How can a small helical protein hold a target surface that is greasy and charged at once? The target is a Nudix hydrolase domain-containing protein from Candidatus Shapirobacteria. Its site combines a loop, Pro8 to Pro11, with neighboring strands. Tyr10, Pro11, Phe12 and Ile95 offer hydrophobic or aromatic surface, while Lys9, Lys76 and Lys81 bring positive charge, and Thr14, Asp83, His93 and His97 can take part in hydrogen bonds. A binder has to satisfy both characters side by side. Everything below, structures and shifts in binding alike, is a computer model's forecast; none of it has been seen in an experiment.

Target sequence: MKEYRATPKYPFHTSCGGVIIKKGKILLLHRFITEKWPYDSWHLPKGTKLVGETNKQTVERECLEETGYEVKVLRKIGSLKSDYNLNDDTVAHKITHYYLCRPAKRKTKEIIEHDEIKWVEISLAKKLLADFKLWEHEEKILQKLL

Starting binder sequence: MTREEKKAELRAFMNAVLEQVQRESGGEFNAENATETVQLWFAIESDDDALIDATLAKFRALQ

The two are predicted to dock like this:
């Protein structure tokens, strides 16, 4: 299935993510330092939108894949724009749309691409997300909740 | 027009610009069509009706 990932001929990348909230905590992904990923980093669940999906469908699929939770998408929180180098000659333009979600059913404890998931108090989550400086400032999405 | 109808028209403008880029340069953007495609794309992805309307008006006027 094709996805909205940037290429030199179409340098536009659309992603969707979720803020999964339960009792004042949100669900974060934690990625440990490895040889291929030299950062101890925290992230909101998100991923590239597939052709034929709505944004809500992308959020539901990515939250299930990355956290094992089915979610109920409640409302859009906002979007973050970021640019990155696709190659030496091309800048990719990325937008990530974020939605407020509640967890419904945990379908599996297996997760993909991240080393753990953790329920985190919102104030701590802002700090953990702010530590990752490369592209997205996902803590800004948490600021819009209020 | 609904927001979805406006975005469908913006996607049509985007496709037209991309086809012109392919035809004229084999897919290589210049500064003008890079700017145009970025403008169109941000409007397509936006919930800001003022941005959507302004972008639509610009590209309609360029026809």
């Amino acid at each position: 299935m094709k996805e909205y990932r940037a290429t030199p001929k179409y340098p536009f990348h659309t992603s969707c993510g979720g803020v999964i909230i339960k009792k004042g905590k949100i669900l974060l992904l934690h990625r440990f330092i490895t040889e291929k990923w030299p950062y101890d980093s925290w992230h909101l669940p998100k991923g590239t939108k597939l052709v034929g999906e709505t944004n809500k469908q992308t959020v539901e699929r990515e939250c299930l894949e990355e956290t094992g939770y089915e979610v109920k998408v409640l409302r859009k929180i906002g979007s973050l724009k970021s640019d990155y180098n696709l190659n030496d000659d091309t800048v990719a333009h990325k937008i990530t749309h974020y939605y407020l979600c509640r967890p419904a059913k945990r379908k599996t404890k297996e997760i993909i691409e991240h080393d753990e998931i953790k329920w985190v108090e919102i104030s701590l989550a802002k700090k953990l997300l702010a530590d990752f400086k490369l592209w997205e400032h996902e803590e800004k999405i948490l600021q819009k909740l209020l | 027009m609904t927001r979805e109808e406006k975005k469908a028209e913006l996607r049509a403008f985007m496709n037209a610009v991309l086809e012109q880029v392919q035809r004229e340069s084999g897919g290589e953007f210049n500064a003008e069509n890079a700017t145009e495609t970025v403008q169109l794309w941000f409007a397509i992805e936006s919930d800001d009706d003022a941005l959507i309307d302004a972008t639509l008006a610009k590209f309609r006027a360029l026809q």

This 63-residue minibinder is the first working design. Each mutant below is compared with the working design of the moment, which is replaced only when a mutant ranks better.

What happens with methionine in place of Leu18, on the binder's first helix, and leucine in place of Glu45, on its second?

Result: The pair is predicted to be damaging, and the working design stays. In it, Leu18 packs against target Tyr10, while Glu45 hydrogen-bonds to target Thr14 and His97 and also lies against Ile95. The model finds no reliable placement for the mutant. A likely factor is that leucine cannot replace glutamate's hydrogen bonds, though the two changes are not separated.

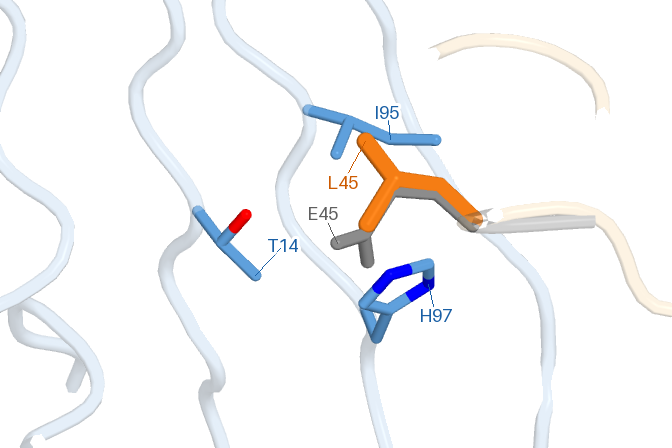
Leucine in place of binder Glu45, laid onto the earlier design's pose, near target Thr14, Ile95 and His97; the old side chain is gray, the new one orange and the target blue. In every panel, a dashed line is a polar contact in that particular model; the text follows the consensus of the predictions, so the two can differ.

What if serine goes in place of Gln22 on helix 1, tyrosine in place of Phe29 in the loop, and methionine in place of Glu45 on helix 2?

Result: This mutant ranks worse and is set aside. Gln22 hydrogen-bonds to target Lys9, Phe29 packs on target Pro11, and Glu45 has the polar contacts already described. None of these can be traced in the mutant, whose predicted placement is unreliable. Methionine, like leucine, lacks glutamate's charge, which may contribute.

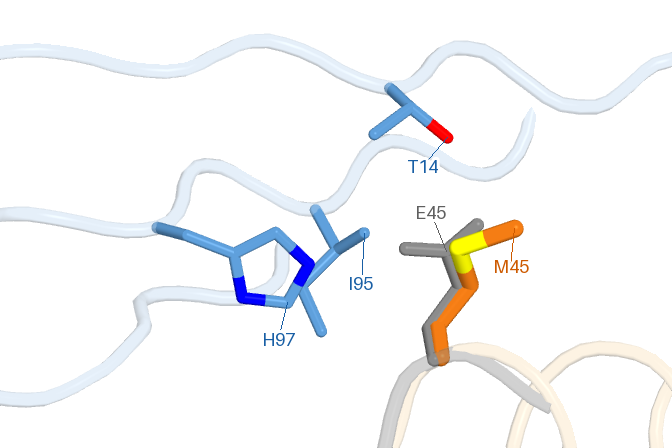
Methionine in place of binder Glu45, laid onto the earlier design's pose, with target Thr14, Ile95 and His97.

How does the design respond to histidine in place of Trp41, on helix 2, with glutamate in place of Asp47, in the loop after it?

Result: The calculation disfavors the pair, so the working design is kept. Trp41 covers target Phe12, His13, His93, Lys94 and Ile95, and Asp47 forms a salt bridge with target Lys76. The mutant's pose is too uncertain to show what survives. Histidine is more polar than tryptophan, probably a poorer match for Phe12 and Ile95; glutamate at least keeps the negative charge.

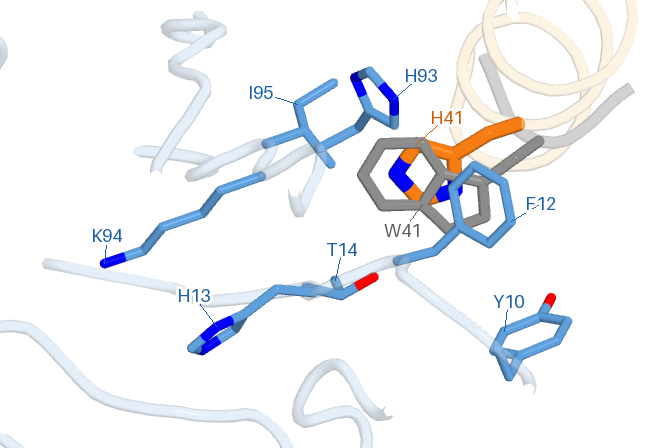
Histidine in place of binder Trp41, with target Tyr10, Phe12, His13, Thr14, His93, Lys94 and Ile95.

Two modest changes on helix 2: what do serine in place of Thr37 and tyrosine in place of Phe42 do?

Result: Predicted affinity is much higher, and this mutant becomes the working design. Yet the main contacts look the same: residue 37 still packs on target Phe12, and residue 42 on target Lys81. The contacts therefore don't explain the size of the gain, and neither change can claim it alone.

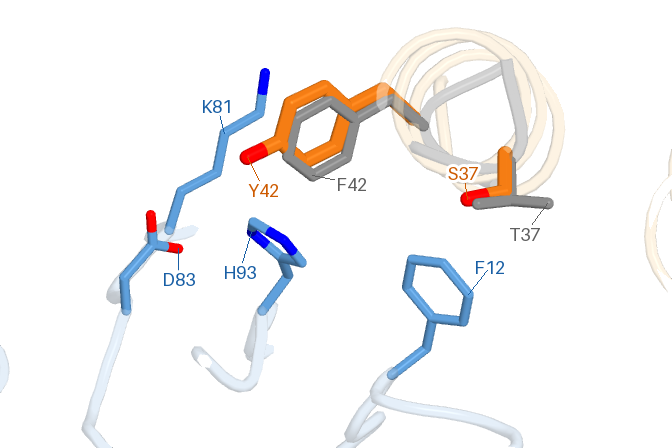
Tyrosine in place of binder Phe42 and serine in place of Thr37, with target Phe12, Lys81, Asp83 and His93.

Would more bulk near the target's loop help, with tryptophan in place of Gln22 on helix 1 and glutamine in place of Gly27 in the loop?

Result: No; the mutant underperforms in silico and is not carried forward. Gln22 now only grazes target Lys9, and Trp22 does gain packing on Pro8 and Lys9. Binder Leu18 also reaches target Phe12, and binder Glu19 forms a salt bridge with Lys9. Gln27 has no steady contact. The added contacts don't explain the poorer ranking.

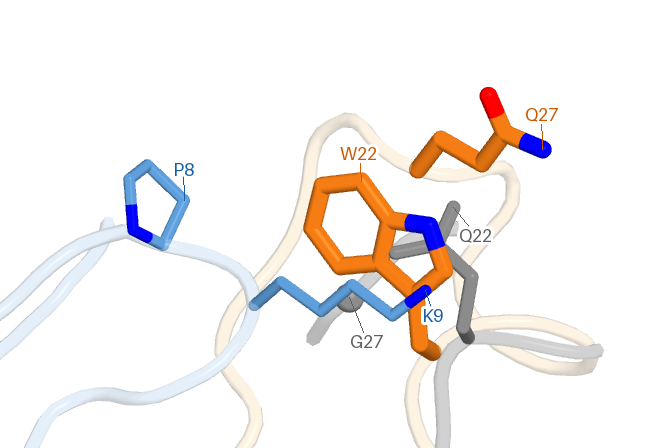
Tryptophan in place of binder Gln22 and glutamine in place of Gly27, with the old binder laid onto the new pose, near target Pro8 and Lys9.

What follows from glutamate in place of Leu18 and threonine in place of Gln22, both on helix 1, plus alanine in place of Val38 on helix 2?

Result: The trio is predicted to be strongly damaging, and the working design remains. The binder settles in a different pose. Glu18 leaves Leu18's packing on target Tyr10 for a hydrogen bond to target Tyr4 and a salt bridge with Lys49. Thr22 has no steady contact, and residue 38 shifts from target His93 to Phe12 and His13. Charge at position 18 may suit the original pose badly, but the three changes cannot be told apart.

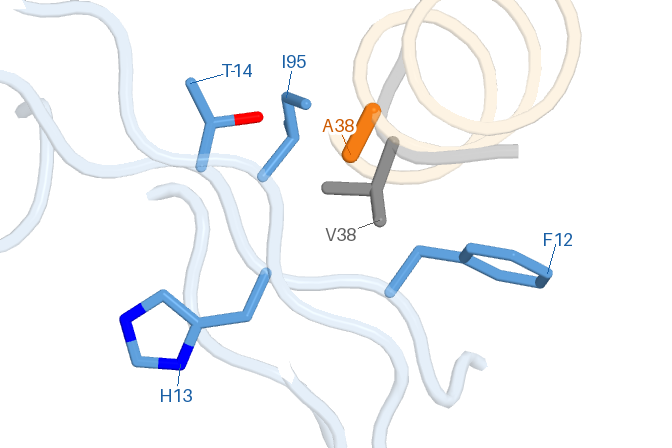
Alanine in place of binder Val38, with the old binder laid onto the new pose, near target Phe12, His13, Thr14 and Ile95.

What if glutamate replaces an aromatic and leucine replaces an acid: glutamate in place of Phe29 in the loop, leucine in place of Glu45 on helix 2?

Result: The mutant ranks far worse and is dropped. Phe29's packing on target Pro11 and Glu45's contacts with Thr14, Ile95 and His97 can no longer be placed with confidence. The swap plausibly puts charge where the site is greasy and grease where it is polar, though the share of each change is unknown.

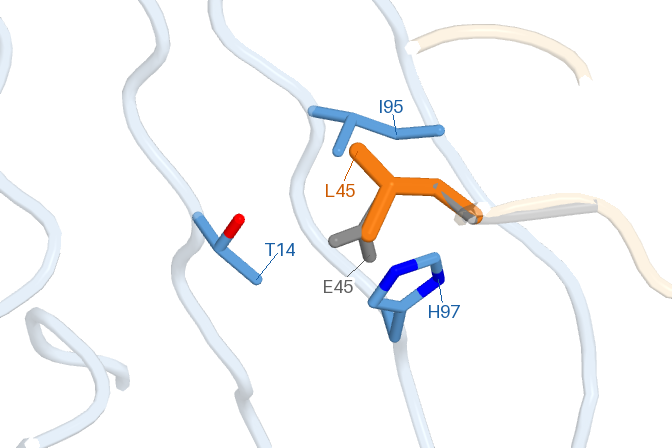
Leucine in place of binder Glu45, laid onto the earlier design's pose, with target Thr14, Ile95 and His97.

Can the design accept glutamate in place of Gln22 on helix 1, tryptophan in place of Gly26 in the loop, and isoleucine in place of Ser37 on helix 2?

Result: The calculation strongly disfavors this combination, and the working design stands. Gln22 and Gly26 each touch target Lys9 only lightly, while Ser37 packs on target Phe12. The mutant has no dependable pose. Tryptophan and isoleucine are much larger than the residues they replace, so crowding is one possible cause.

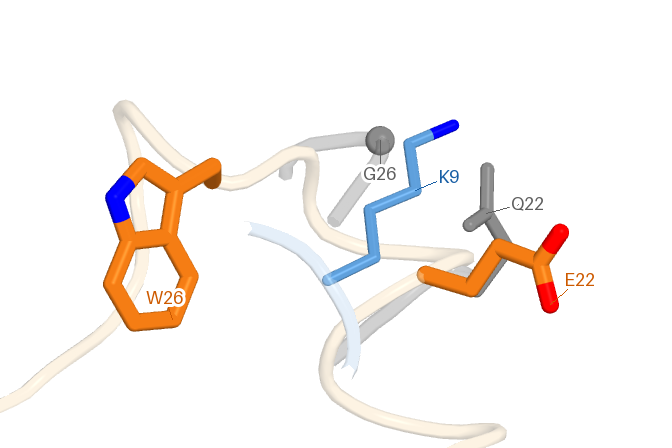
Tryptophan in place of binder Gly26 and glutamate in place of Gln22, laid onto the earlier design's pose, with target Lys9.

Do larger aromatics work better, with tyrosine in place of Leu18 on helix 1 and tryptophan in place of Phe29 in the loop?

Result: Predicted affinity is much lower, so neither change is kept. Leu18 packs on target Tyr10 and Phe29 on target Pro11; neither contact can be confirmed in the mutant's uncertain pose. Both newcomers are bigger, and the space may not suit them.

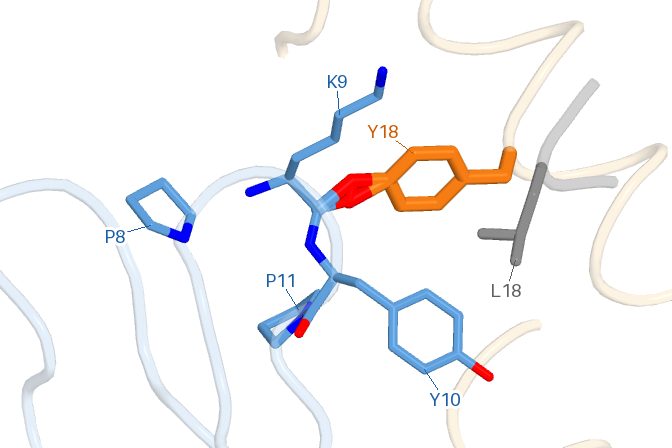
Tyrosine in place of binder Leu18, with target Pro8, Lys9, Tyr10 and Pro11.

What about phenylalanine at two places: in place of Met14 on helix 1 and in place of Trp41 on helix 2?

Result: The mutant outperforms the working design in silico and takes its place. Met14 packs on target Phe12; Phe14 reaches both Tyr10 and Phe12. Phe41 keeps Phe12 and Ile95 but gives up Trp41's packing on His13, His93 and Lys94, while binder Tyr42 gains Ile95. Aromatic surface at position 14 probably suits its aromatic neighbors, but the gain belongs to the pair.

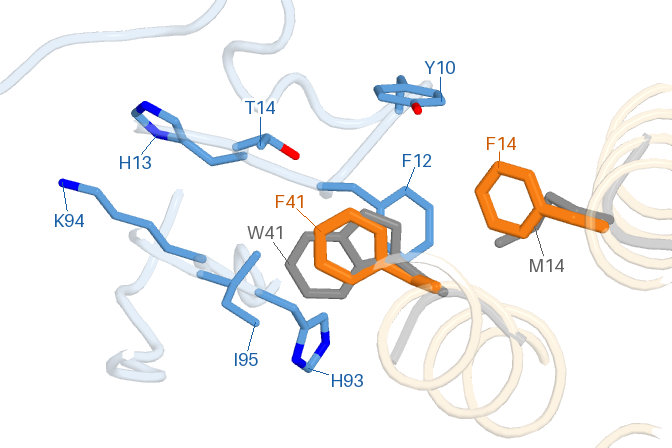
Phenylalanine in place of binder Trp41 and of Met14, with target Tyr10, Phe12, His13, Thr14, His93, Lys94 and Ile95.

In the loop between the helices, what do valine in place of Glu28 and histidine in place of Asn30 do?

Result: They rank worse together, and the working design is unchanged. Glu28 packs on target Lys9, and Asn30 makes slight contact with target Asp89; the replacements hold neither steadily. The lost contacts fit the result, but do not show which change matters.

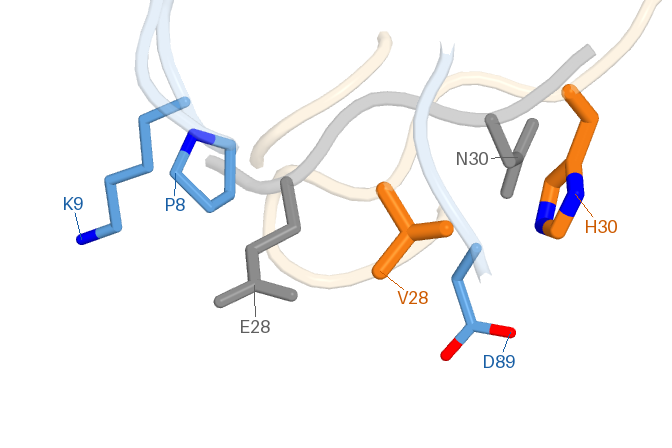
Valine in place of binder Glu28 and histidine in place of Asn30, with target Pro8, Lys9 and Asp89.

How does arginine in place of Phe14, on helix 1, fare alongside tyrosine in place of Phe29 in the loop?

Result: The pair is predicted to be highly damaging and goes no further. Arg14 still packs on target Tyr10 but loses Phe12. Phe29 packs on target Lys9 and Pro11, and its backbone hydrogen-bonds with Pro8 and Thr90. Tyr29 keeps Pro11 and makes a side-chain hydrogen bond to the backbone of Lys9, but those backbone bonds disappear. New packing by binder Val38 on Phe12 and Glu45 on Thr14 does not compensate. A charged arginine is probably a poor substitute for an aromatic ring beside Phe12.

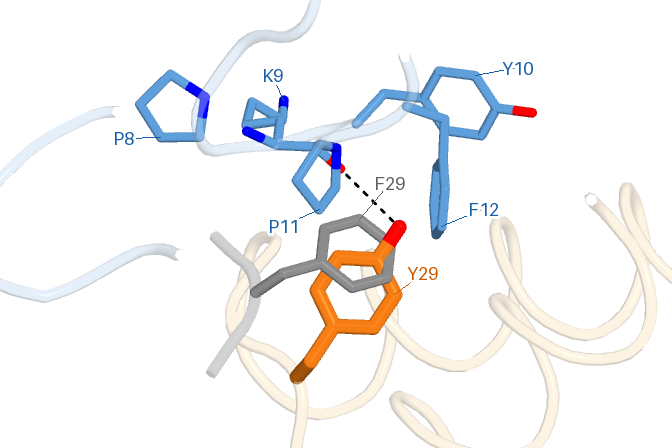
Tyrosine in place of binder Phe29, with target Pro8, Lys9, Tyr10, Pro11 and Phe12.

What if serine goes in place of Ala31 and leucine in place of Glu45, both on helix 2, with tyrosine in place of Asp47 in the loop beyond?

Result: This mutant ranks far worse, and the working design holds. Ala31 barely meets target Asp89, but Glu45 hydrogen-bonds to His97 and packs on Ile95, and Asp47 forms a salt bridge with Lys76. The new pose is not trustworthy. Removing two negative charges near Lys76 and His97 is a plausible cause, not an isolated one.

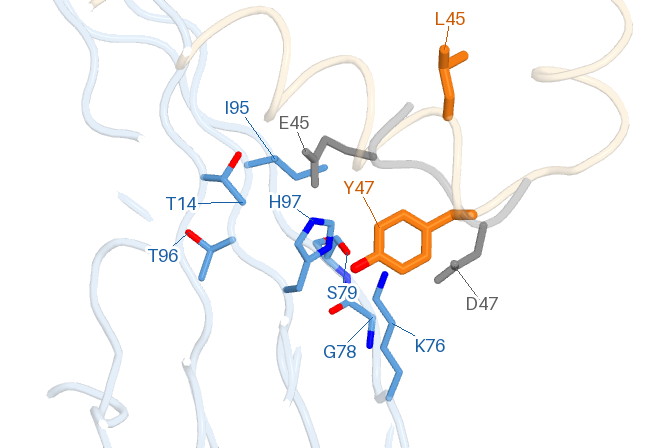
Leucine in place of binder Glu45 and tyrosine in place of Asp47, laid onto the earlier design's pose, with target Thr14, Lys76, Gly78, Ser79, Ile95, Thr96 and His97.

What comes of histidine in place of Glu28 in the loop, glycine in place of Val38 on helix 2, and glutamate in place of Leu51 on helix 3?

Result: The trio is predicted to be advantageous and becomes the working design. His28 loses the contact with target Lys9, and Gly38 only brushes Phe12 and His93, where Val38 packed on His93. Leu51 had no steady contact, but Glu51 forms a salt bridge with target Lys81. Elsewhere, binder Leu18 gains Phe12, Phe41 gains His93, and Ala34's backbone hydrogen-bonds to His93. The new opposite-charge pair probably helps, but the changes are untested singly.

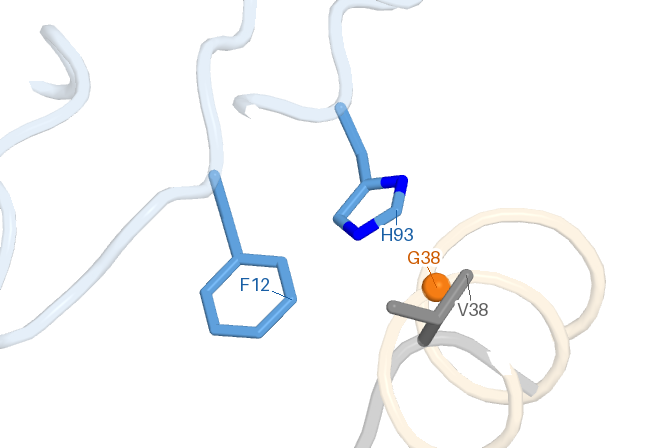
Glycine in place of binder Val38, with target Phe12 and His93.

Does the design tolerate asparagine in place of Tyr42 on helix 2 and methionine in place of Glu51 on helix 3?

Result: No; predicted affinity is far lower, and both are rejected. Tyr42 packs on target Lys81, His93, Lys94 and Ile95, and its side chain hydrogen-bonds to Asp83 and to the backbone of Lys94. Asn42 keeps only the Lys81 packing. Met51 loses the salt bridge with Lys81, and binder Gly26 loses its backbone hydrogen bond to Lys9. Asparagine's smaller, non-aromatic side chain likely covers too little, though the loss at 51 is mixed in.

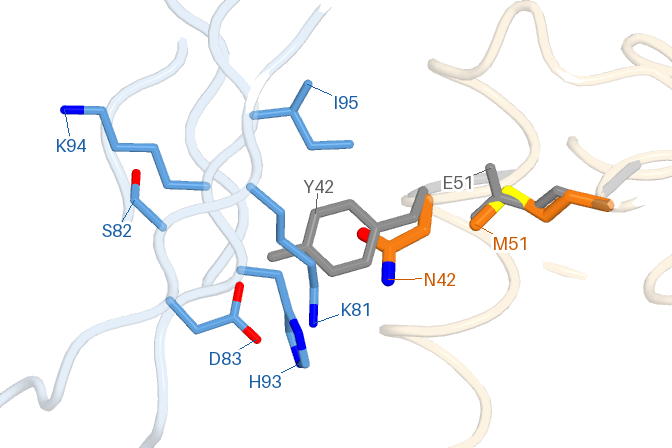
Asparagine in place of binder Tyr42 and methionine in place of Glu51, with target Lys81, Ser82, Asp83, His93, Lys94 and Ile95.

What do methionine in place of Phe14 on helix 1, and tyrosine in place of Phe41 with arginine in place of Tyr42 on helix 2, do together?

Result: The calculation strongly disfavors them, and the working design remains. Met14 loses target Tyr10. Tyr41 gains a hydrogen bond to target Thr14 but loses His93. Arg42 keeps packing on Lys81 and Ile95, but loses His93, Lys94 and both of Tyr42's hydrogen bonds. Binder Phe29 also loses Phe12, and Glu51 its salt bridge. Arginine's positive charge close to Lys81 is a likely source of repulsion.

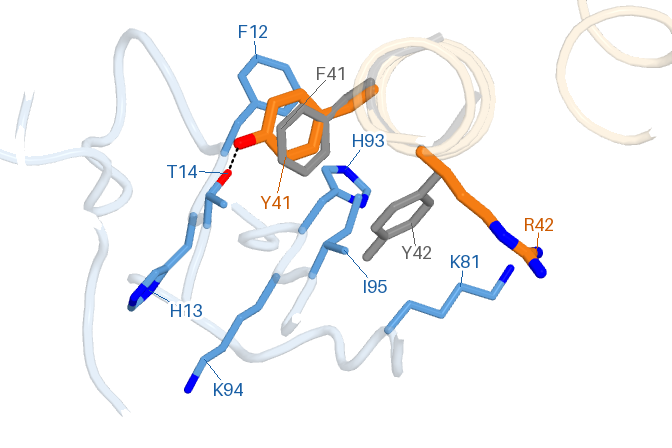
Arginine in place of binder Tyr42 and tyrosine in place of Phe41, with target Phe12, His13, Thr14, Lys81, His93, Lys94 and Ile95.

Can close relatives stand in, with tryptophan in place of Phe14 on helix 1, methionine in place of Phe29 in the loop, and glutamate in place of Asp47 in the loop after helix 2?

Result: The mutant ranks worse and is not adopted. Trp14 still packs on target Tyr10 and Phe12, Met29 on Pro11 and Phe12, and Glu47 keeps both its packing and its salt bridge with Lys76. With every listed contact preserved, the contacts do not explain the loss.

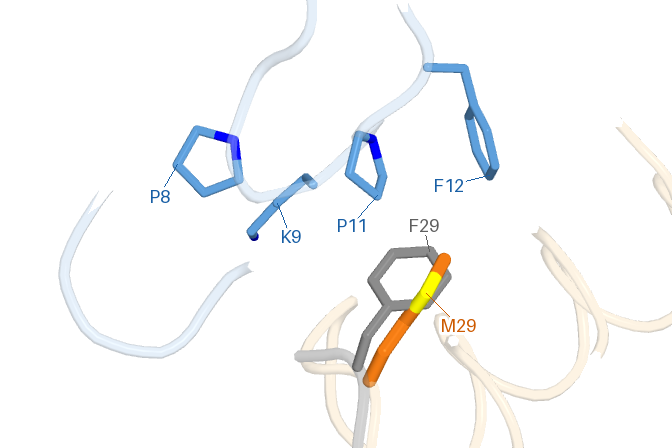
Methionine in place of binder Phe29, with target Pro8, Lys9, Pro11 and Phe12.

The best design overall is therefore the mutant that introduced His28, Gly38 and Glu51, on top of Ser37, Tyr42, Phe14 and Phe41 from earlier. It is predicted to bind far better than the start.

Final binder sequence: MTREEKKAELRAFFNAVLEQVQRESGGHFNAENATESGQLFYAIESDDDAEIDATLAKFRALQ

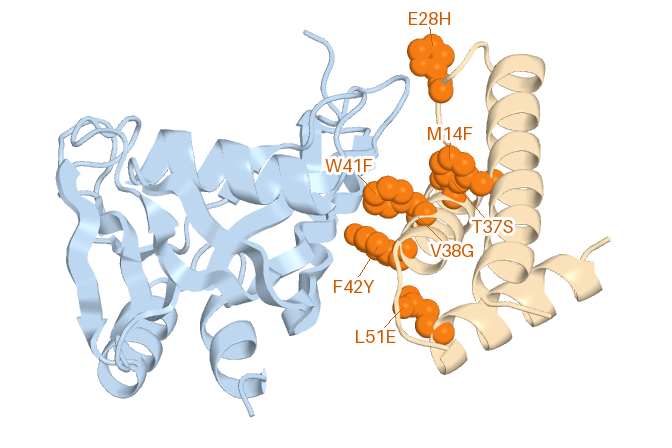
The whole final complex, with the target pale blue, the binder pale orange, and the side chains that differ from the start shown as orange spheres.

What does this target want from a binder? The predictions favor a greasy, largely aromatic center with acids around it. Phe14, Leu18, Phe29 and Phe41 cover target Tyr10, Pro11, Phe12 and Ile95; every replacement tried for Leu18 or Phe29 sits in a losing mutant, though never alone. Tyr42 suits a mixed spot, packing on Lys81 and Ile95 while hydrogen-bonding to Asp83, and asparagine or arginine there accompanies large predicted losses. Acids belong at 45, 47 and 51, facing His97, Lys76 and Lys81; leucine or methionine at 45 never appears in a winner. Small residues at 37 and 38 are compatible with the best design, and contact between residue 28 and Lys9 seems dispensable. What to avoid is charge in the greasy center, positive charge near Lys81, and the assumption that more contact means better binding: Trp22 adds contacts in a mutant that ranks worse. Since every mutant combines changes, these remain leads to test one at a time.